Side-chain swaps in a minibinder against a Dermacoccaceae diguanylate cyclase

The surface covered by the binder had two main parts: the target's extended N-terminal tail and one face of a helix, with the target's C-terminal end close by. The target was a diguanylate cyclase from Dermacoccaceae, possibly just one domain of it, and the binder was a 91-residue minibinder. All structures were computed rather than measured, as was every judgment that a swap strengthened, weakened or maintained binding.

Target sequence: MTNLHTKTAARPLEELETSVLFDVASQAATELGGTYIWLEDHACDVQEAHRWRDADSQLQLERRALHPDDRTSVIAAVRRWGSERRRLDEQHGLR

Starting binder sequence: SVEELAKKFIEVIRRGEVTEEEFEELKREIKESGYDPDELLKIILRLAEEEDYNLINVLIIAGAFGIVPKDPSALPPSLYLTARAIQRAAQ

Modelled complex:
């Protein structure tokens, strides 16, 4: 029997268990990073490509600095990274 | 049809668990279908999004069933890194 838990959590971030919350942040970072690298690969010139690469590099530094037990910082990261990804999707007509 | 196979996969996701036998049977059916995995994935991800599933997890599970993206840039950008990882793991 293989358990396939895939449902999006509907609860407020503040109510999530710390390990689950950190997983949510990790997924938000993966999504934003994916968008940055996609934009880099589809950039129209080298300067644009470098800007997206730099954005992803900064994201990875922030991700590595995140302490799983610092719930306040993790919640802030989920919100900031999620908001930025949605903004980019809208701005670039993605999805 | 490719859509019927995608719906069969989504039923497994909706149920939330699968036996080893069911896993192998669906994996074989997907392989024998001959459908373009990118086309199948697009339908799966659309259905999953409509039902509010976590698309990264759905894509990972799809990879486990042998549905491996051929062109990660054909998928939504937020899934790009995950698609590339699945593709590389399958080689």
């Amino acid at each position: 029997m293989t358990n396939l838990h895939t449902k999006t959590a509907a609860r407020p971030l503040e109510e999530l268990e710390t390990s689950v919350l950190f997983d949510v942040a990790s997924q938000a970072a993966t999504e934003l990073g994916g968008t940055y690298i996609w934009l880099e690969d589809h950039a129209c010139d080298v300067q644009e490509a470098h800007r997206w690469r730099d954005a992803d590099s900064q994201l990875q530094l922030e991700r590595r600095a995140l302490h799983p037990d610092d719930r306040t910082s993790v919640i802030a990261a989920v919100r900031r990274w999620g908001s930025e990804r949605r903004r980019l999707d809208e701005q670039h007509g993605l999805r | 049809s490719v859509e019927e196979l995608a719906k069969k996969f989504i039923e497994v996701i909706r149920r939330g668990e699968v036996t080893e036998e069911e896993f192998e049977e669906l994996k074989r059916e997907i392989k024998e279908s001959g459908y373009d995995p990118d086309e199948l994935l697009k339908i799966i991800l659309r259905l999953a999004e409509e039902e509010d599933y976590n698309l990264i997890n759905v894509l990972i599970i799809a990879g486990a069933f042998g549905i491996v993206p051929k062109d990660p840039s054909a998928l939504p950008p937020s899934l790009y890194l995950t698609a590339r990882a699945i593709q590389r793991a399958a080689q």

In the starting model, binder loops lay along the tail, from target Met1 to Thr8, and formed backbone hydrogen bonds with it. The binder's fourth and fifth helices met the target helix between Gln27 and Asp41. A script chose the swaps, and each variant was built on the best design so far and compared with it.

The first variant combined I56L and Y80K. Binder Ile56 had rested against target Gln27, Thr30 and Glu31, while Tyr80 had covered Gly34, Ile37, Trp38 and Asp41 and hydrogen-bonded to that aspartate. The pair was predicted to be very harmful, and no reliable binding mode emerged. Lysine might pair with aspartate but lacks a ring's broad surface, a plausible cost that could not be separated from the change at position 56.

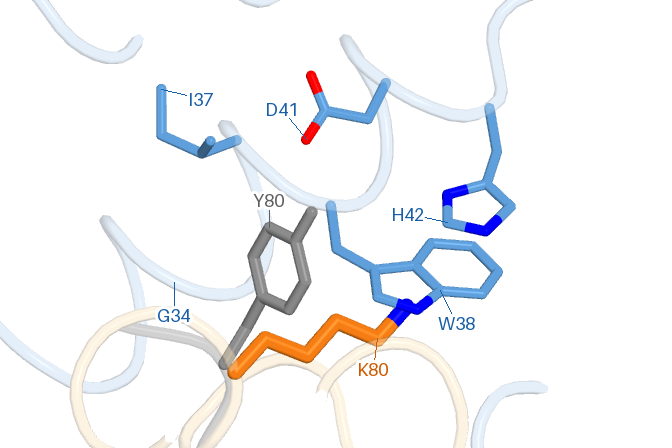
Y80K overlaid on the earlier pose near target Gly34, Ile37, Trp38 and Asp41, with the old side chain gray, the new one orange and target residues blue. In every panel, a dashed line is a polar contact in that particular model; the text goes by what most predictions agree on, which may be fewer bonds.

E17P came next, together with Y80L. The binder's Glu17, in a loop, had touched target Met1, and Tyr80 had lain on the helix face. This combination was also predicted to be very harmful, leaving the binder's placement uncertain. Leucine has no hydroxyl to offer target Asp41, and proline restricts a loop's backbone, so either could have been responsible.

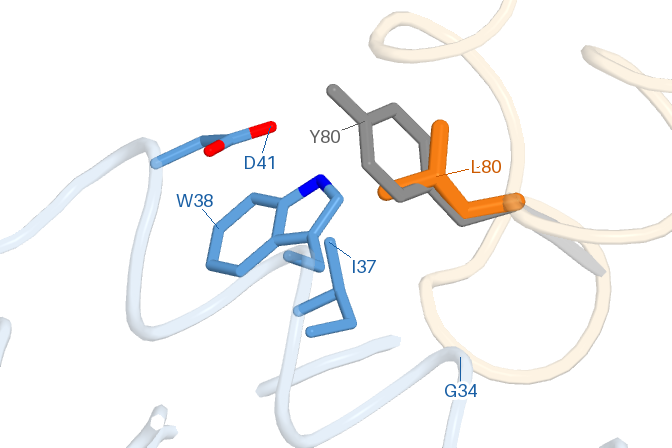
Y80L overlaid on the earlier pose beside target Gly34, Ile37, Trp38 and Asp41.

P77G removed a proline at the start of the binder's fifth helix, where it had nestled against target Thr35, Trp38 and Leu94, with a backbone hydrogen bond to Thr35. The prediction was that this swap was severely harmful, and the complex could not be modelled with confidence. Glycine probably gave up both the nonpolar contact and the stiffness of the ring.

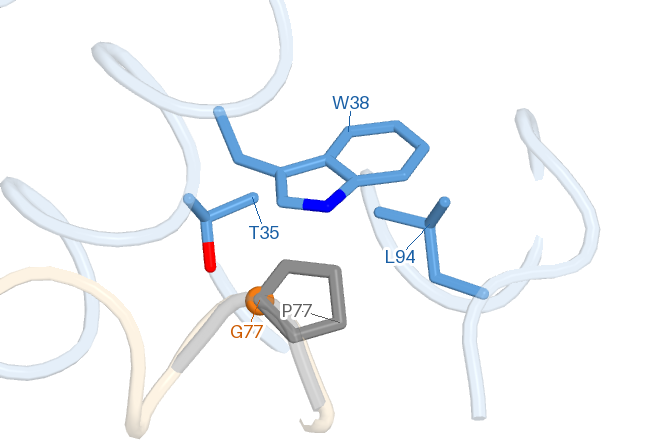
P77G overlaid on the earlier pose with target Thr35, Trp38 and Leu94.

P77I put a larger nonpolar side chain in place of the same proline, next to target Trp38 and Leu94. It too was predicted to be very harmful, with no dependable pose. Nonpolar character alone seemed insufficient here. Proline is compact and suits the first turn of a helix, and both properties may have mattered.

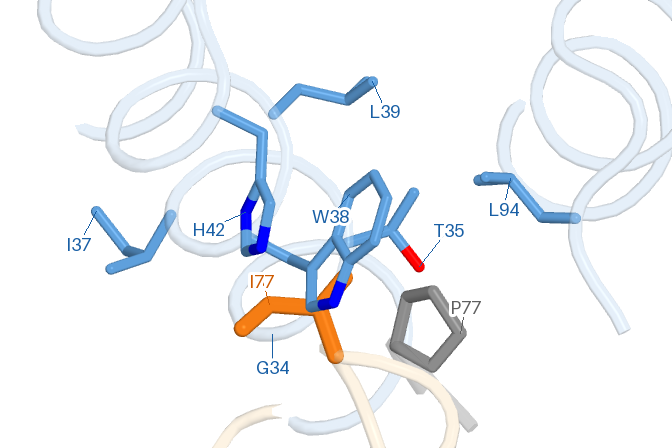
P77I overlaid on the earlier pose among target Thr35, Trp38, Leu39 and Leu94.

K31E reversed a charge in the binder's second helix, where Lys31 had no lasting contact with the target. The swap was predicted to be harmful. The glutamate made no lasting contact either, so the interface offered no explanation.

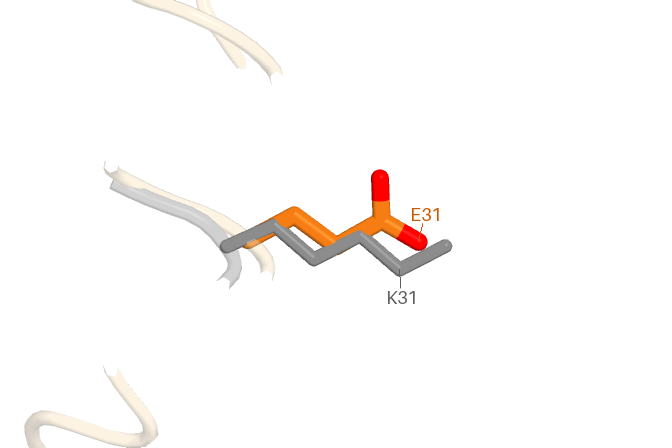
K31E on the binder, with no target residue near enough to be drawn.

Another variant paired N54L with L81F. Binder Asn54 had hydrogen-bonded to target Gln27 and, backbone to backbone, to Thr6. Leu81 had lain over target Gly33, Gly34 and Ile37. Together the swaps were predicted to be harmful, and the binding mode was left in doubt. A leucine side chain cannot replace asparagine's hydrogen bond, and phenylalanine may have been too bulky, but neither was tested alone.

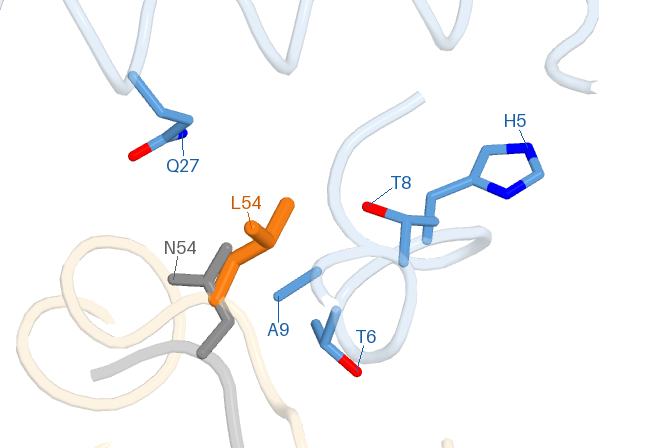
N54L near target His5, Thr6, Thr8 and Gln27.

L81M changed only the binder leucine over target Gly33, Gly34 and Ile37. Although chemically mild, it was predicted to be highly harmful and gave no trustworthy placement. Adjacent glycines leave a shallow patch on a helix, and a long, flexible methionine may have fitted it less well than a branched leucine.

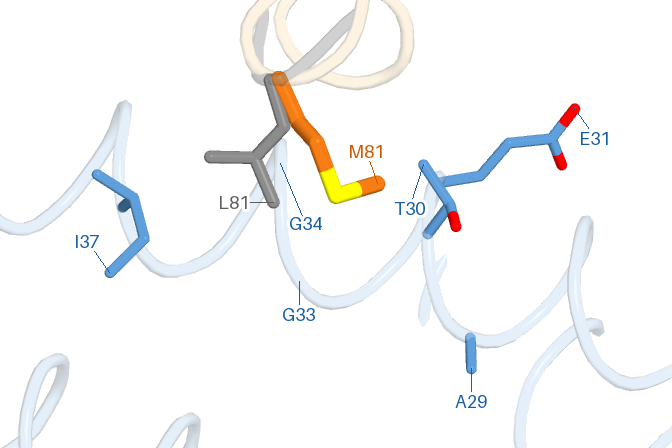
L81M overlaid on the earlier pose by target Thr30, Gly33, Gly34 and Ile37.

P76Y altered the binder loop just before the fifth helix, where Pro76 had touched target Arg95. This swap was predicted to be very helpful, and the variant became the best design so far. Tyr76 lay against the same arginine, while neighbouring Pro77 no longer packed against target Thr35. An aromatic ring offers a broad face for arginine's flat, charged group, which may explain the gain, though a freer loop could also have contributed.

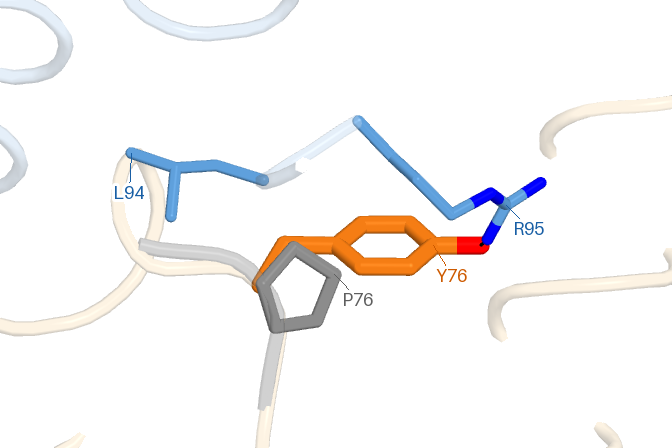
P76Y beside target Leu94 and Arg95.

With Tyr76 carried forward, L81N replaced the binder leucine, now resting on target Gly33 and Gly34, with a polar residue of similar size. It was predicted to be very harmful, and no convincing complex formed in the model. The glycine patch probably gave the amide too little in return for the water it had to shed.

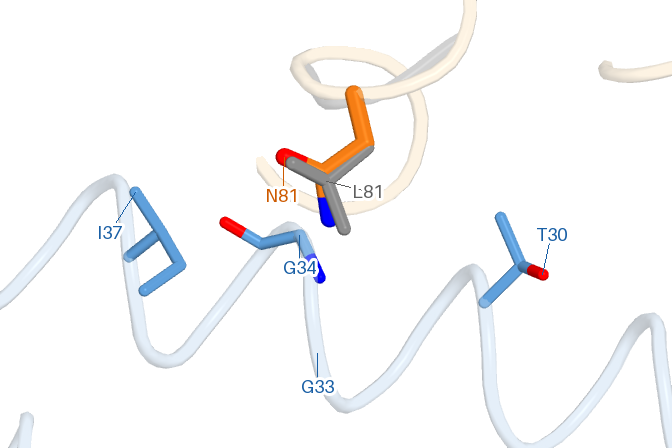
L81N overlaid on the earlier pose near target Thr30, Gly33, Gly34 and Ile37.

E49D and I56F were made together. Binder Glu49 had formed a salt bridge with target Arg95, and Ile56 had met Gln27, Thr30 and Glu31. The two were predicted to be strongly harmful. Asp49 kept the salt bridge, while Phe56 touched Gln27 and Thr30 but not Glu31. The ring may have sat poorly on the helix, although a cost from the shorter acid could not be excluded.

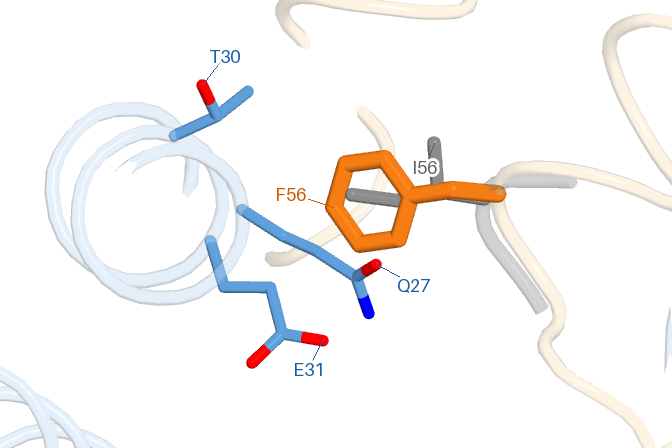
I56F against target Gln27, Thr30 and Glu31.

The following variant joined V58I to P77L. In the binder, Val58 had touched target Thr6, and Pro77 had sat against Trp38 and Leu94. The result was predicted to be very harmful, with no clear pose. Given the earlier single swaps at position 77, loss of the proline was the likelier cause.

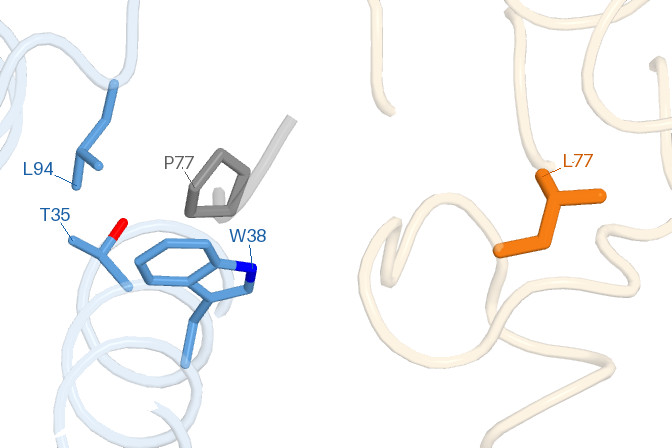
P77L overlaid on the earlier pose with target Thr35, Trp38 and Leu94.

D52G and L81A shrank two binder residues. Asp52 had made backbone hydrogen bonds with target Thr8, and Leu81 had covered the glycine patch. This pair was predicted to be harmful. Gly52 kept only part of the bonding to Thr8, and Ala81 merely grazed target Gly34 and Ile37. Binder Asn54 gained packing on Gln27 and Arg84 a salt bridge to Asp41, but Ser73 lost its backbone hydrogen bond to Trp38 and Tyr80 came off Gly34. Looser packing and a more flexible loop were both plausible causes.

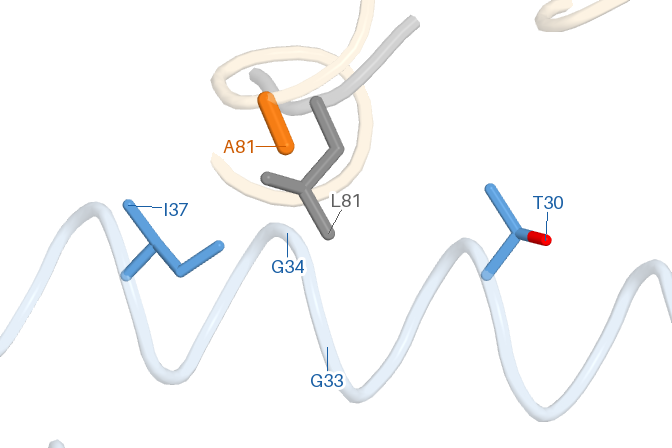
L81A facing target Thr30, Gly33, Gly34 and Ile37.

S78N enlarged a serine in the binder's fifth helix that had touched target Glu31 and Arg85. It was predicted to be very harmful. Yet Asn78 kept those contacts and hydrogen-bonded to target Glu31 and Arg95, so the contacts did not account for the result. The site may simply have suited a smaller residue.

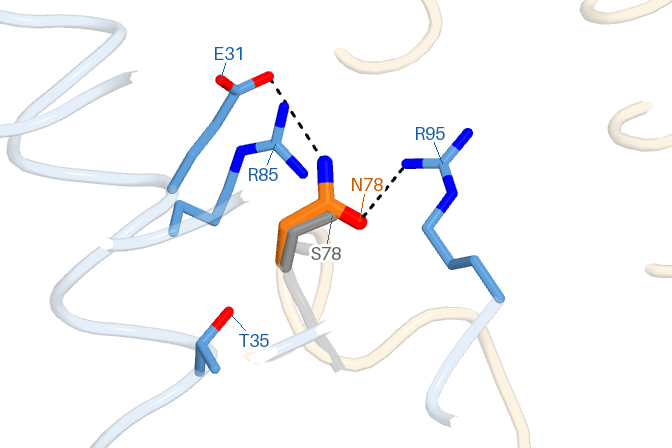
S78N among target Glu31, Thr35, Arg85 and Arg95.

E49Y exchanged the binder glutamate that paired with target Arg95 for an aromatic residue. The change was predicted to be harmful. Tyr49 found no stable partner on the target, and the lost salt bridge was the probable cost. What suited this arginine from position 76 did not appear to suit it from position 49.

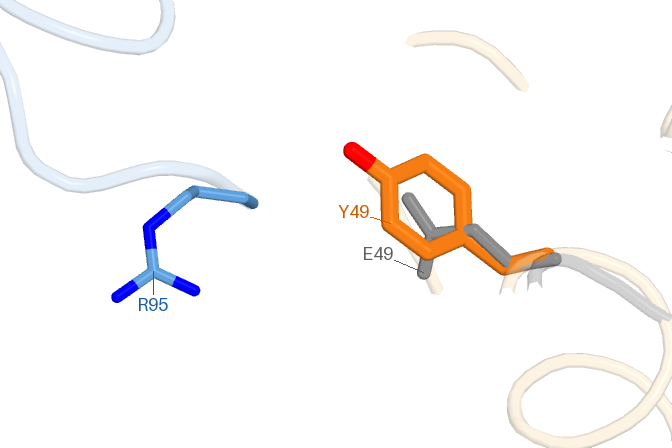
E49Y shown with target Arg95.

S73Y changed a binder loop residue whose backbone had hydrogen-bonded to target Trp38. It was predicted to be severely harmful, and the binder could not be placed reliably. A backbone bond needs no particular side chain, so the large ring may instead have crowded the site or reshaped the loop.

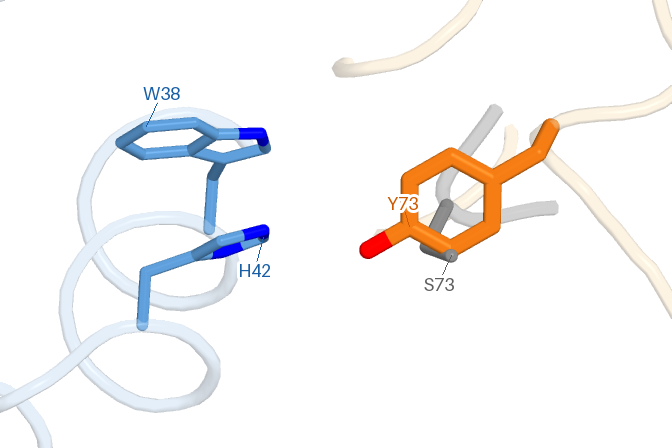
S73Y near target Trp38 and His42.

D52E and R84K each preserved a charge on the binder. Asp52 had held target Thr8 through backbone hydrogen bonds, and Arg84, in the fifth helix, had only brushed Ile37. The pair was predicted to be helpful and joined Tyr76 in the best design so far. Glu52 kept the bonds to Thr8, and Lys84 lightly touched target Asp41. These small differences did not explain the gain, and neither swap could be credited alone.

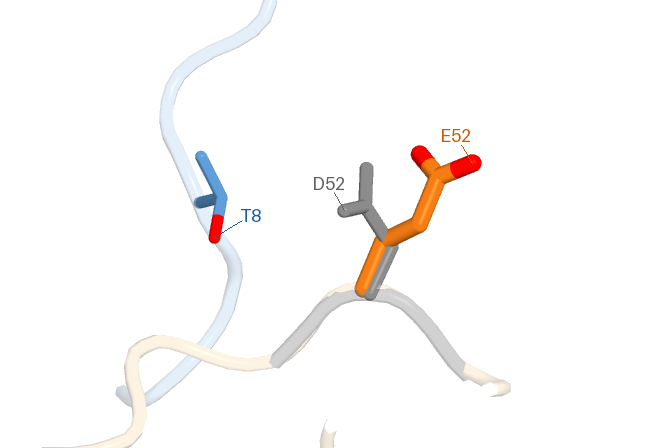
D52E next to target Thr8.

On this new background, L81H replaced the binder leucine over target Gly33, Gly34 and Ile37. It was predicted to be very harmful. His81 kept those contacts and hydrogen-bonded to the Gly33 backbone, but binder Tyr80 no longer packed against target Asp41. The new bond apparently did not make up for a polar ring on the patch and a disturbed neighbour.

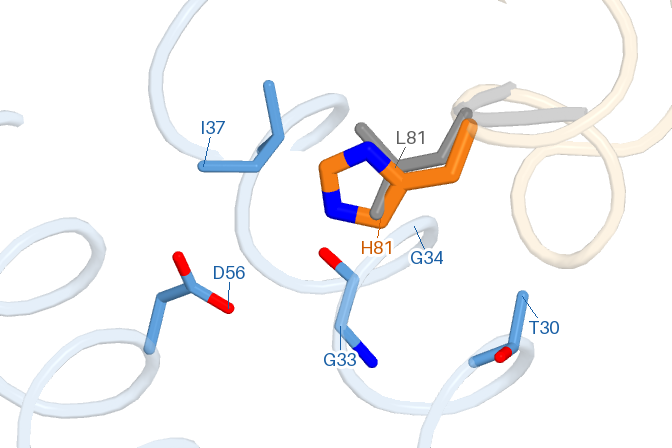
L81H with target Thr30, Gly33, Gly34, Ile37 and Asp56.

L81I put an isomer in place of that same leucine over the glycine patch. The swap was predicted to be harmless but brought no clear gain, so leucine stayed. Ile81 touched target Thr30, Gly34 and Ile37, giving up Gly33. It was the only substitute here that preserved predicted binding, probably because it shares leucine's size and branched, nonpolar character.

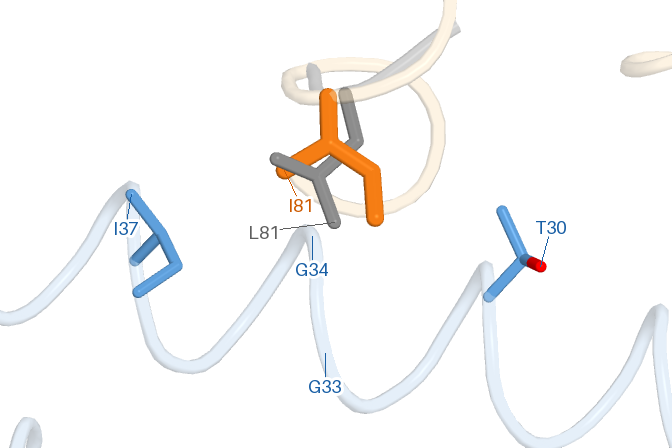
L81I over target Thr30, Gly33, Gly34 and Ile37.

V58I, now alone, added a carbon to the binder valine beside target Thr6. It was likewise predicted to be harmless and was not carried forward. Ile58 still met Thr6, and binder Val18 gained contact with target Leu4. The apparent room at this position supported the inference that P77L had caused the harm when the two were paired.

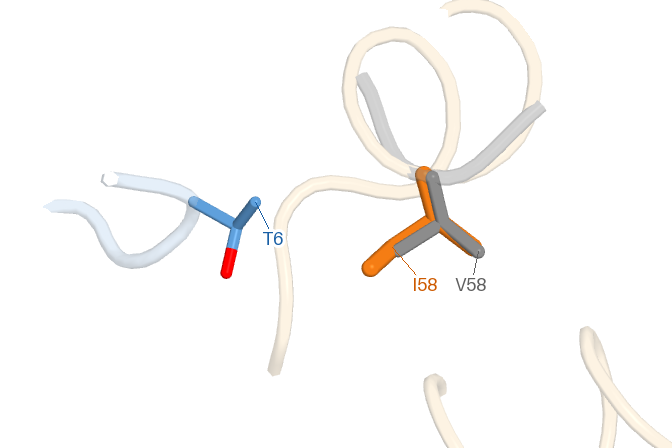
V58I beside target Thr6.

The best design overall carried D52E, P76Y and R84K. It was predicted to bind much better than the starting design, and its interface was modelled with confidence.

Final binder sequence: SVEELAKKFIEVIRRGEVTEEEFEELKREIKESGYDPDELLKIILRLAEEEEYNLINVLIIAGAFGIVPKDPSALYPSLYLTAKAIQRAAQ

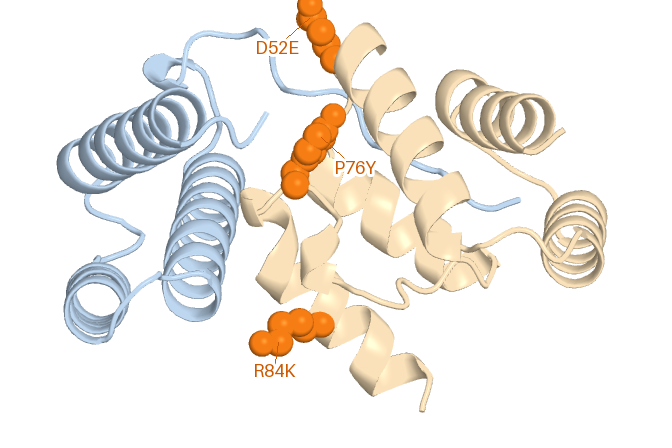
The whole final complex, with the target pale blue, the binder pale orange and the side chains that differ from the start as orange spheres.

Along the target's tail, the predictions favor a binder that keeps the backbone hydrogen bonds from its positions 16, 18, 52 and 54, with valine or isoleucine at 58 against target Thr6. On the target helix, they favor proline at binder position 77 beside Trp38 and Leu94, and leucine or isoleucine at 81 over the glycine patch. Target Arg95 appears best served by tyrosine at binder position 76 and an acid, as in Glu49, at 49. Binder Asn54, Ile56 and Tyr80 look worth keeping, and Glu52 and Lys84 worth adopting, though all were tested only in pairs.

The predictions argue against replacing binder Pro77, enlarging Ser73 or Ser78, reversing the charge of Lys31, or putting a polar or long, flexible side chain at 81. Added hydrogen bonds did not ensure better predicted binding, and this surface seemed to reward a close match in shape above all.